# Side-chain replacements in a minibinder against PdtorfG

The target was PdtorfG: MALLIKRQALGQVLAQARRDHPLETCGIVASSLEAQLATRVIPMRNQAASQTFFRLDSQEQFQVFRSLDDRNEFQRVIYHSHTASEAYPSREDIEYAGYPEAHHLIVSTWENAREPARCFRILRGKVIEESISIVE

The starting minibinder was: SAKEIREYQKEFIRLSLYVVRNLRGMDLTEENKKLFEEVEEELKEAEKKGKNTFEELFEIFELLLELARTSDQNRKREILEEILKILKKHQ

Co-folded model of the target and the binder:
């Protein structure tokens, strides 16, 4: 299924990735449970502080899930950036993708990347690319 | 107060159940699926009873986050069994 995302939200993700370059950025974009439209960007600290890897802190994840639950929202998008490669999930990205209904949005700040953003579902280790439908 | 402590315990369990709902459909063997369903049921019982400490509840939450990052079925089983051990400690 295509990812439905507000233009402003996608713009925030891309801007964050560009500002953080050459470190990988990460975060979540929330949707309401009903609309499935990703609207609210929640930037998160990359625990790894790395150009090639990202990791989320458990206490920060607790606070994020609290805010999602309090707002009746869903973790629609889990995003991170690649700074020296295409917007395609690494082996580790695939291995650590345990949320089957989340869209994995990968943005690339690499100057040679063919596309700045690509979206995937990762199911049982299988990568399924999905289109990005931008909502104004 | 005891009332405030009880409300925080309920919040931890509610958030753990939120994570469980987000993990539905993950790749599980039939054995692990039964354990996962049991974890959900025991969390609901723990919410009613209010017997777990904050430390125990945060450990369960962290184990659920680890489950979300684990592809190995044996490790998934170990995580699910540990969560159940903590939840059943107060039966």
């Amino acid at each position: 299924m295509a990812l439905l995302i507000k233009r402003q939200a996608l713009g925030q993700v891309l801007a964050q990735a560009r500002r953080d370059h050459p470190l990988e950025t990460c975060g979540i974009v929330a949707s309401s449970l009903e609309a499935q439209l990703a609207t609210r960007v929640i930037p998160m600290r990359n625990q790894a502080a790395s150009q090639t890897f990202f990791r989320l802190d458990s206490q920060e994840q607790f606070q994020v899930f609290r805010s999602l639950d309090d707002r009746n929202e869903f973790q629609r998008v889990i995003y991170h950036s690649h700074t020296a490669s295409e917007a395609y999930p690494s082996r580790e990205d695939i291995e650590y993708a345990g949320y089957p209904e989340a869209h994995h949005l990968i943005v690339s700040t690499w100057e040679n990347a063919r596309e700045p953003a690509r979206c995937f579902r990762i199911l049982r280790g299988k990568v399924i690319e999905e289109s990005i439908s931008i909502v104004e | 107060s005891a009332k405030e402590i009880r409300e925080y315990q309920k919040e931890f369990i509610r958030l753990s159940l939120y994570v469980v709902r987000n993990l539905r459909g993950m790749d599980l063997t039939e054995e692990n699926k039964k354990l996962f369903e049991e974890v959900e049921e025991e969390l609901k019982e723990a919410e009613k009873k209010g017997k777990n400490t904050f430390e125990e509840l945060f450990e369960i939450f962290e184990l659920l986050l680890e489950l979300a990052r684990t592809s190995d079925q044996n490790r998934k089983r170990e995580i699910l069994e540990e969560i159940l051990k903590i939840l059943k400690k107060h039966q």

All structures and binding effects described here came from computation, not from experiment.

1. V19Y was expected to give a far weaker binder than the starting design, which served as the first reference. V19, on the binder's first helix, had rested against target F65, and with tyrosine there the complex could no longer be modelled with confidence. That left no new contacts to interpret, but a likely reading was that a large, polar-tipped ring did not fit the space a small valine had filled. Valine stayed.

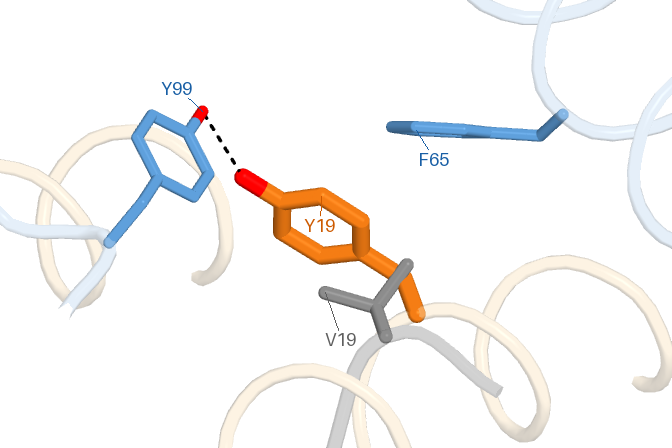
V19Y beside target F65 and Y99, with the old side chain in gray, the new one in orange and the target's residues in blue. Each close-up shows one of several predicted models, with close polar atoms joined by dashes; the discussion ignores those that don't recur across predictions.

2. With F58W, on the binder's third helix, computed binding went up. The phenylalanine had leaned only on target Q59, whereas the tryptophan lay across S58, Q59 and F62, a full turn of the target's helix. The broader indole ring probably helped by covering more surface and reaching an aromatic partner in F62. This mutant became the reference.

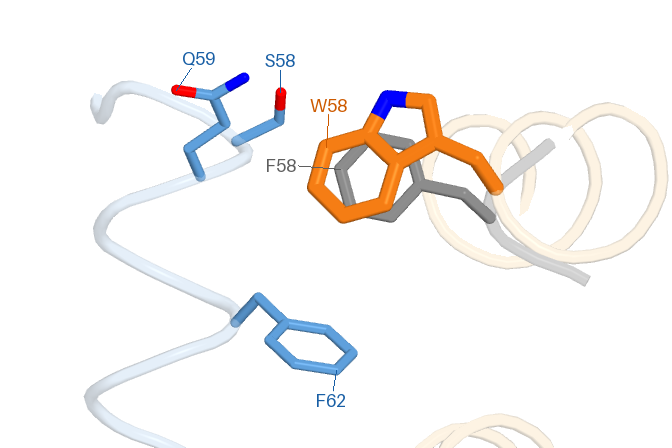
F58W with target residues S58, Q59 and F62.

3. L15F was predicted to be very harmful. L15, on the first helix, sat among target F62, R66 and D69, and the phenylalanine met the same residues, so the contacts alone did not explain the loss. A rigid, flat ring may simply have fitted that space less well than a smaller aliphatic side chain. The reference kept its leucine.

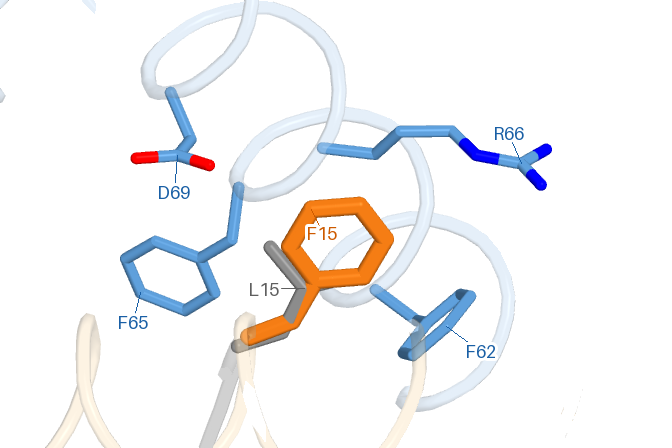
L15F among target F62, F65, R66 and D69.

4. The predicted effect of L23R was strongly negative. Binder L23, near the end of the first helix, had lain against Y99 in a target loop, while the arginine mutant had no reliable placement on the target. Arginine can stack on tyrosine, but here it presumably brought a charge into a spot better served by hydrocarbon, where shedding its water would be costly. The replacement was dropped.

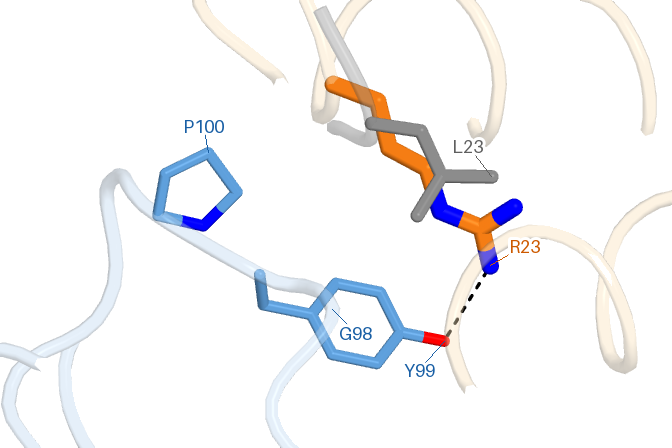
L23R next to target G98, Y99 and P100.

5. N22L was predicted to be helpful. The asparagine, on the binder's first helix, had touched only target Y99; leucine kept that contact and added F65, F74 and Q75. It thereby spanned a helix, a strand and a loop of the target. With aromatic rings making up much of this patch, a nonpolar side chain plausibly suited it better than an amide in need of hydrogen-bond partners. The mutant, now carrying both L22 and W58, became the reference.

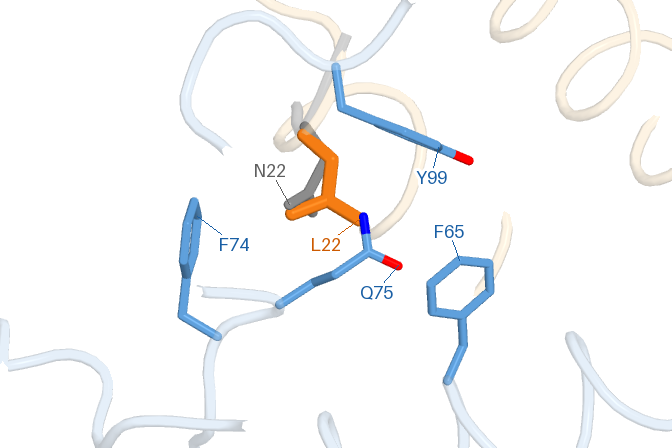
N22L with target F65, F74, Q75 and Y99.

6. W58F, which restored the starting residue while keeping L22, sent computed binding sharply down. Where tryptophan had covered target S58, Q59 and F62, phenylalanine reached only S58. Binder L65 picked up a contact with target F65, evidently without making up the difference. The larger ring thus still seemed to matter with leucine at position 22, and W58 was retained.

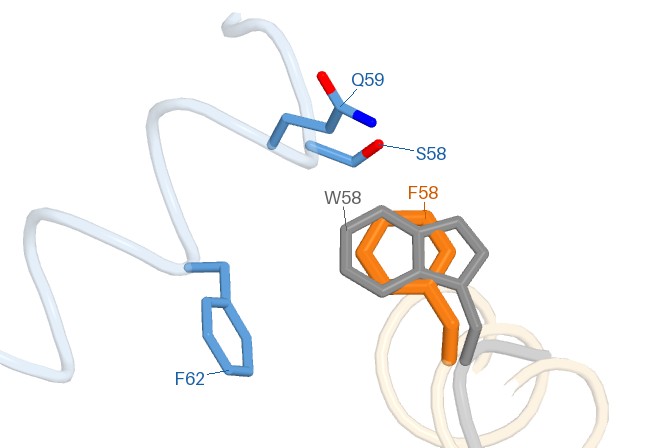
W58F alongside target S58, Q59 and F62.

7. The L15W mutant was expected to be a much weaker binder than the reference. Tryptophan met target F62, R66 and D69 just as leucine had, but binder E11, a helical turn away, lost both its packing and its salt bridge with target R66. The bulky ring may have disturbed that arginine. Taken with L15F, this suggested that aromatic side chains were a poor fit at position 15, and the mutant was set aside.

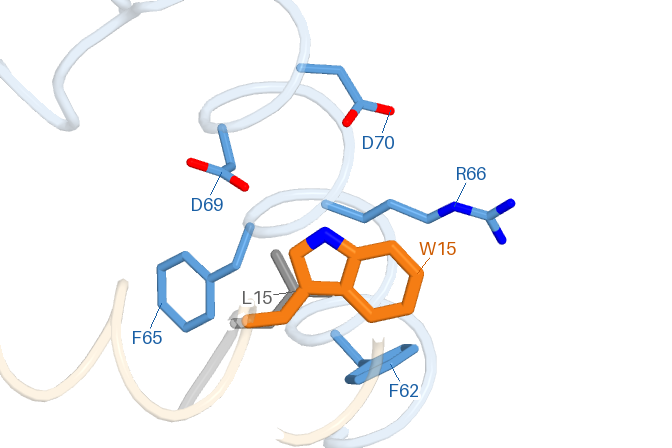
L15W among target F62, F65, R66, D69 and D70.

8. W58T had a negative predicted effect. The short threonine made no lasting contact with the target, giving up the indole's coverage of S58, Q59 and F62, and the loss of that surface was the probable cause. The penalty was nevertheless smaller than for phenylalanine, so the outcomes at this position did not simply follow side-chain size. Tryptophan was ahead of both and stayed.

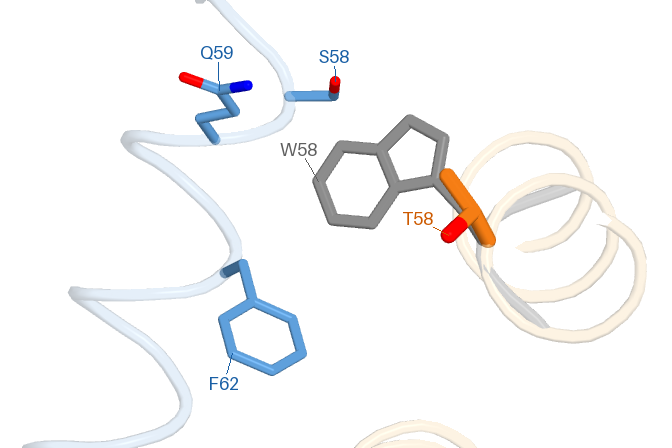
W58T with target S58, Q59 and F62.

9. R69A was predicted to be harmless, leaving binding about where it was. Binder R69, on the third helix, had only grazed target Y96, and the alanine was just as marginally in touch with target F54 and Y96. Nearby, binder S71 gained a contact with target E95. The arginine appeared to contribute little on balance from this peripheral position, but removing it brought no clear gain, so the reference was unchanged.

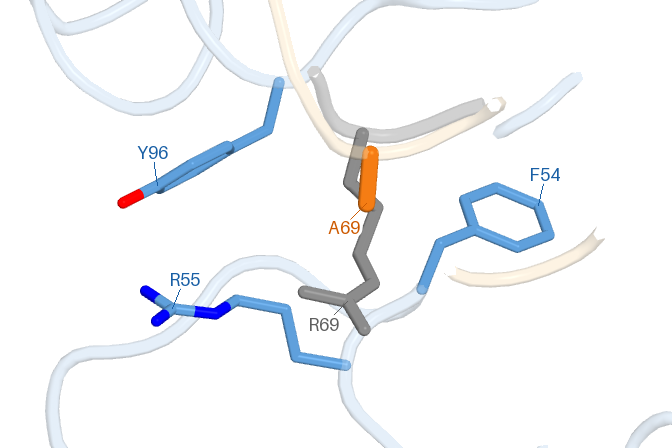
R69A near target F54, R55 and Y96.

10. With R21V, computed binding fell steeply. Binder R21 had merely brushed target L33, and valine merely brushed target F74 and E101, but contacts shifted elsewhere. Binder A68 traded its backbone hydrogen bond with target G98 for simple packing, binder Y18 left target D69 and gained a hydrogen bond to the backbone of target Q75, and binder L15 reached target F65. The cost was therefore probably indirect: valine is a poorer helix former than arginine and may have altered how the binder was seated. R21 was kept.

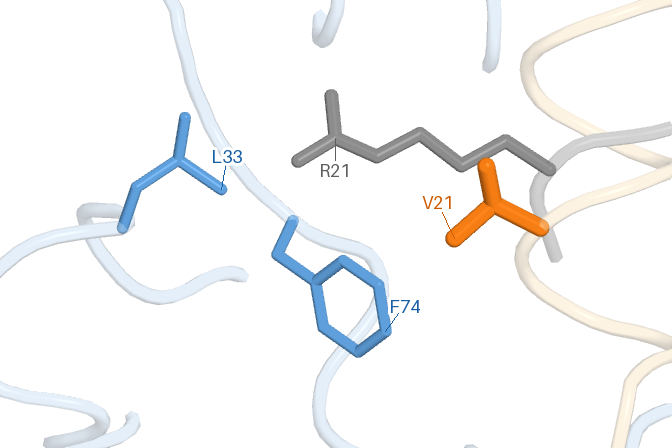
R21V near target L33 and F74.

11. The predicted effect of I60V was neutral. Neither isoleucine nor valine at this position on the binder's third helix held a steady contact with the target. Binder E11 shifted its packing from target R66 to F62, with no evident consequence. Trimming a methyl group outside the contact surface seemed to be tolerated, but the replacement was not carried forward.

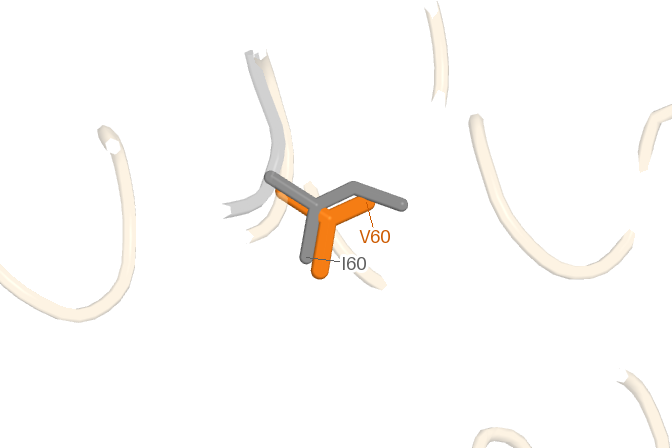
I60V on the binder, with no target residue close enough to be drawn.

12. The L15I mutant was expected to bind about as well as the reference. Isoleucine preserved leucine's contacts with target F62, R66 and D69 and also touched target F65, though that addition brought no clear benefit. Set against phenylalanine and tryptophan, the result suggested that the site accepted a medium-sized aliphatic side chain with either pattern of branching. Leucine remained in the reference.

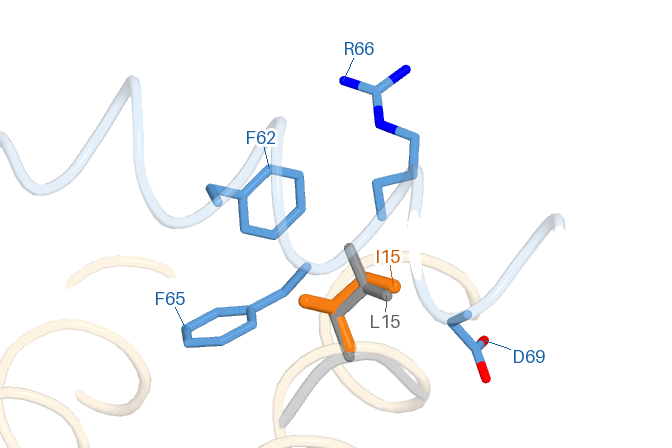
L15I among target F62, F65, R66 and D69.

13. L23M left computed binding essentially unchanged. Methionine lay against target Y99 as leucine had. Around it, binder M26 came to touch target G98, binder A68 formed a backbone-to-backbone hydrogen bond with target A97, and the backbone of binder S71 hydrogen-bonded to target E95. These additions did not amount to a predicted gain, and L23 was kept, but a flexible, uncharged side chain appeared to be an adequate substitute against the tyrosine ring.

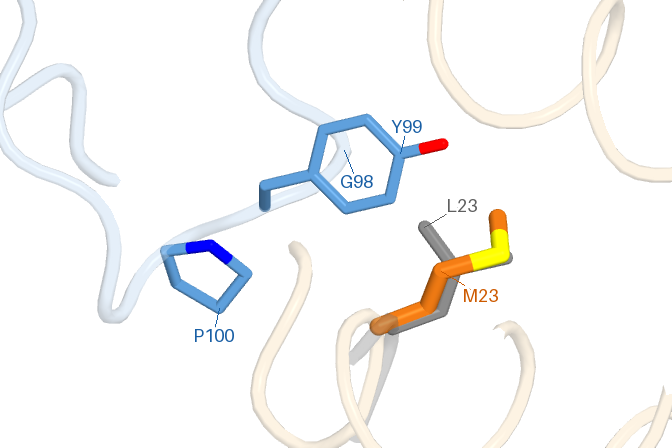
L23M next to target G98, Y99 and P100.

14. F61E was predicted to be severely harmful. Binder F61, on the third helix, had nestled against the rings of target F62 and F65, and glutamate held on to F62 alone. Binder E11 also lost its packing against target R66, and binder W58 its contact with target S58. Putting a carboxylate into this aromatic cluster probably both removed nonpolar surface and partly buried an unpaired charge. The phenylalanine stayed.

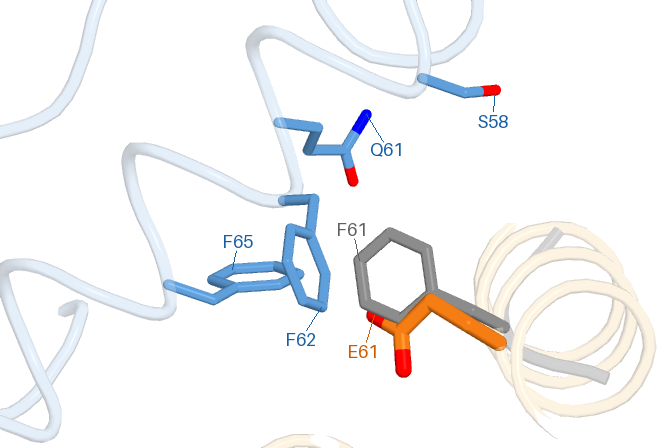
F61E with target S58, Q61, F62 and F65.

15. L23K was expected to make a far weaker binder. Leucine had rested on target Y99, whereas the lysine mutant, like the arginine one, yielded no trustworthy model of the complex. Since methionine is also long and flexible and had been tolerated, the positive charge was a likelier culprit than length. The reference again kept L23.

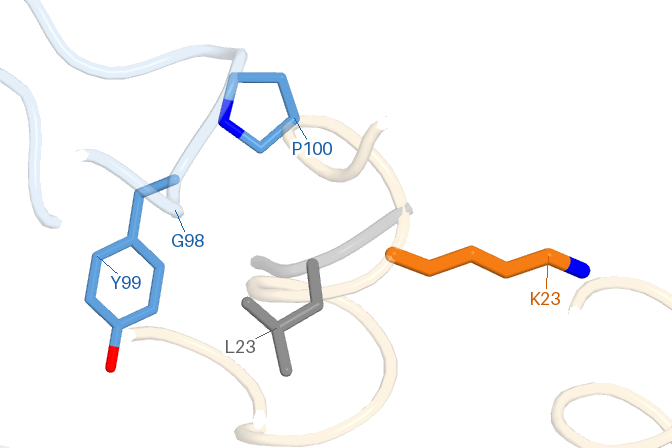
L23K laid onto the pose of the reference, beside target G98, Y99 and P100.

16. D27K had a large negative predicted effect. D27, in the binder loop following the first helix, had lain against target R124 and formed a salt bridge with it. Lysine still touched the arginine, but the bridge was gone and like charges now faced each other. The loss was most simply read as electrostatic, although this mutant could not separate the missing attraction from the added repulsion. Aspartate was retained.

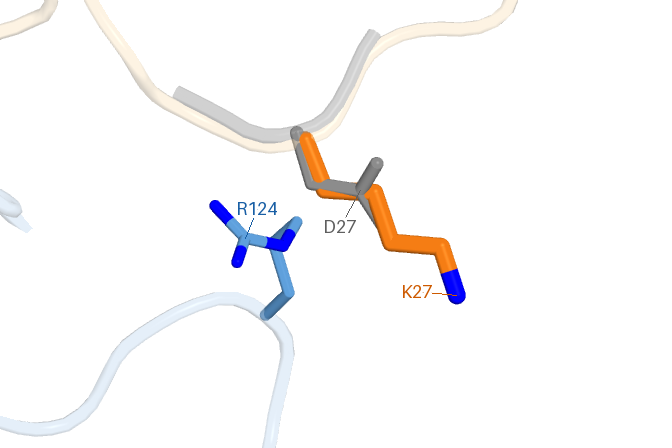
D27K beside target R124.

17. With A68Y, computed binding went down a long way. Binder A68, on the third helix, had touched target Y99 and shared a backbone hydrogen bond with target G98. Tyrosine kept both, and added packing against target F54 and a hydrogen bond to target Q75, while binder L22 lost its own contact with Q75. The contacts did not readily explain so large a drop; perhaps the ring crowded a place where the two backbones came close together. Alanine stayed.

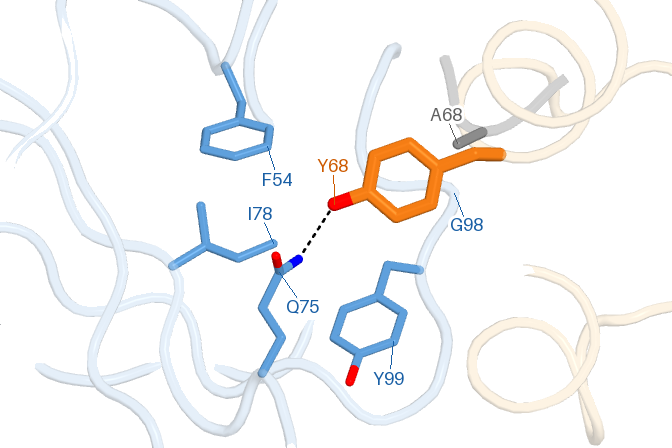
A68Y among target F54, Q75, I78, G98 and Y99.

18. F61W was predicted to be harmful, though less so than glutamate at the same position. Tryptophan maintained the phenylalanine's contacts with target F62 and F65 and added a hydrogen bond to the backbone of target S58. However, binder W58 lost touch with that serine, and the salt bridge between binder D27 and target R124 disappeared. Aromatic character seemed to suit the site, but the extra bulk may have nudged the binder out of position. The reference kept F61.

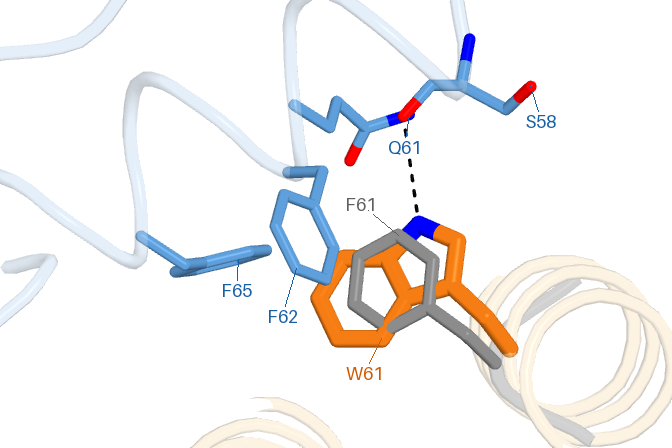
F61W with target S58, Q61, F62 and F65.

The best design overall was mutant 5, which combined F58W and N22L. It was predicted to be a far stronger binder than the starting design, and its interface was modelled with confidence.

Its sequence was: SAKEIREYQKEFIRLSLYVVRLLRGMDLTEENKKLFEEVEEELKEAEKKGKNTFEELWEIFELLLELARTSDQNRKREILEEILKILKKHQ

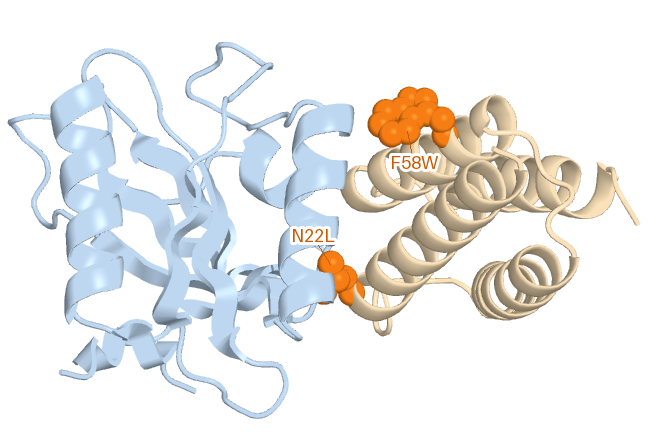
The whole final complex, with the target in pale blue, the binder in pale orange and the side chains introduced by N22L and F58W as orange spheres.

Taken together, the predictions favored a binder that covered the target's aromatic residues F62, F65 and Y99 with nonpolar side chains of well-matched size. On the binder's first helix, that meant leucine or isoleucine at 15, a small valine at 19, leucine at 22 to reach across to target F74 and Q75, and leucine or methionine at 23. On the third helix, it meant tryptophan at 58, phenylalanine at 61 and a compact alanine at 68, where the backbone bonded to target G98. Around this core, the models favored an acidic residue at binder position 27, opposite target R124. They also paired binder E11 with target R66 and binder R14 with target D69, and hydrogen-bonded binder Y18 and E62 to the target's E73 backbone and to S58, respectively, although none of these binder residues was varied.

The predictions argued against aromatic rings at binder positions 15, 19 and 68, positive charge at 23 and 27, a smaller side chain at 58, and either glutamate or tryptophan at 61. They also disfavored valine at 21, even though that position hardly met the target, while valine at 60 and alanine at 69 made little difference. Added contacts were not enough in themselves: the predicted gains came from side chains that extended packing onto the target's aromatic surface without costing their neighbors existing interactions.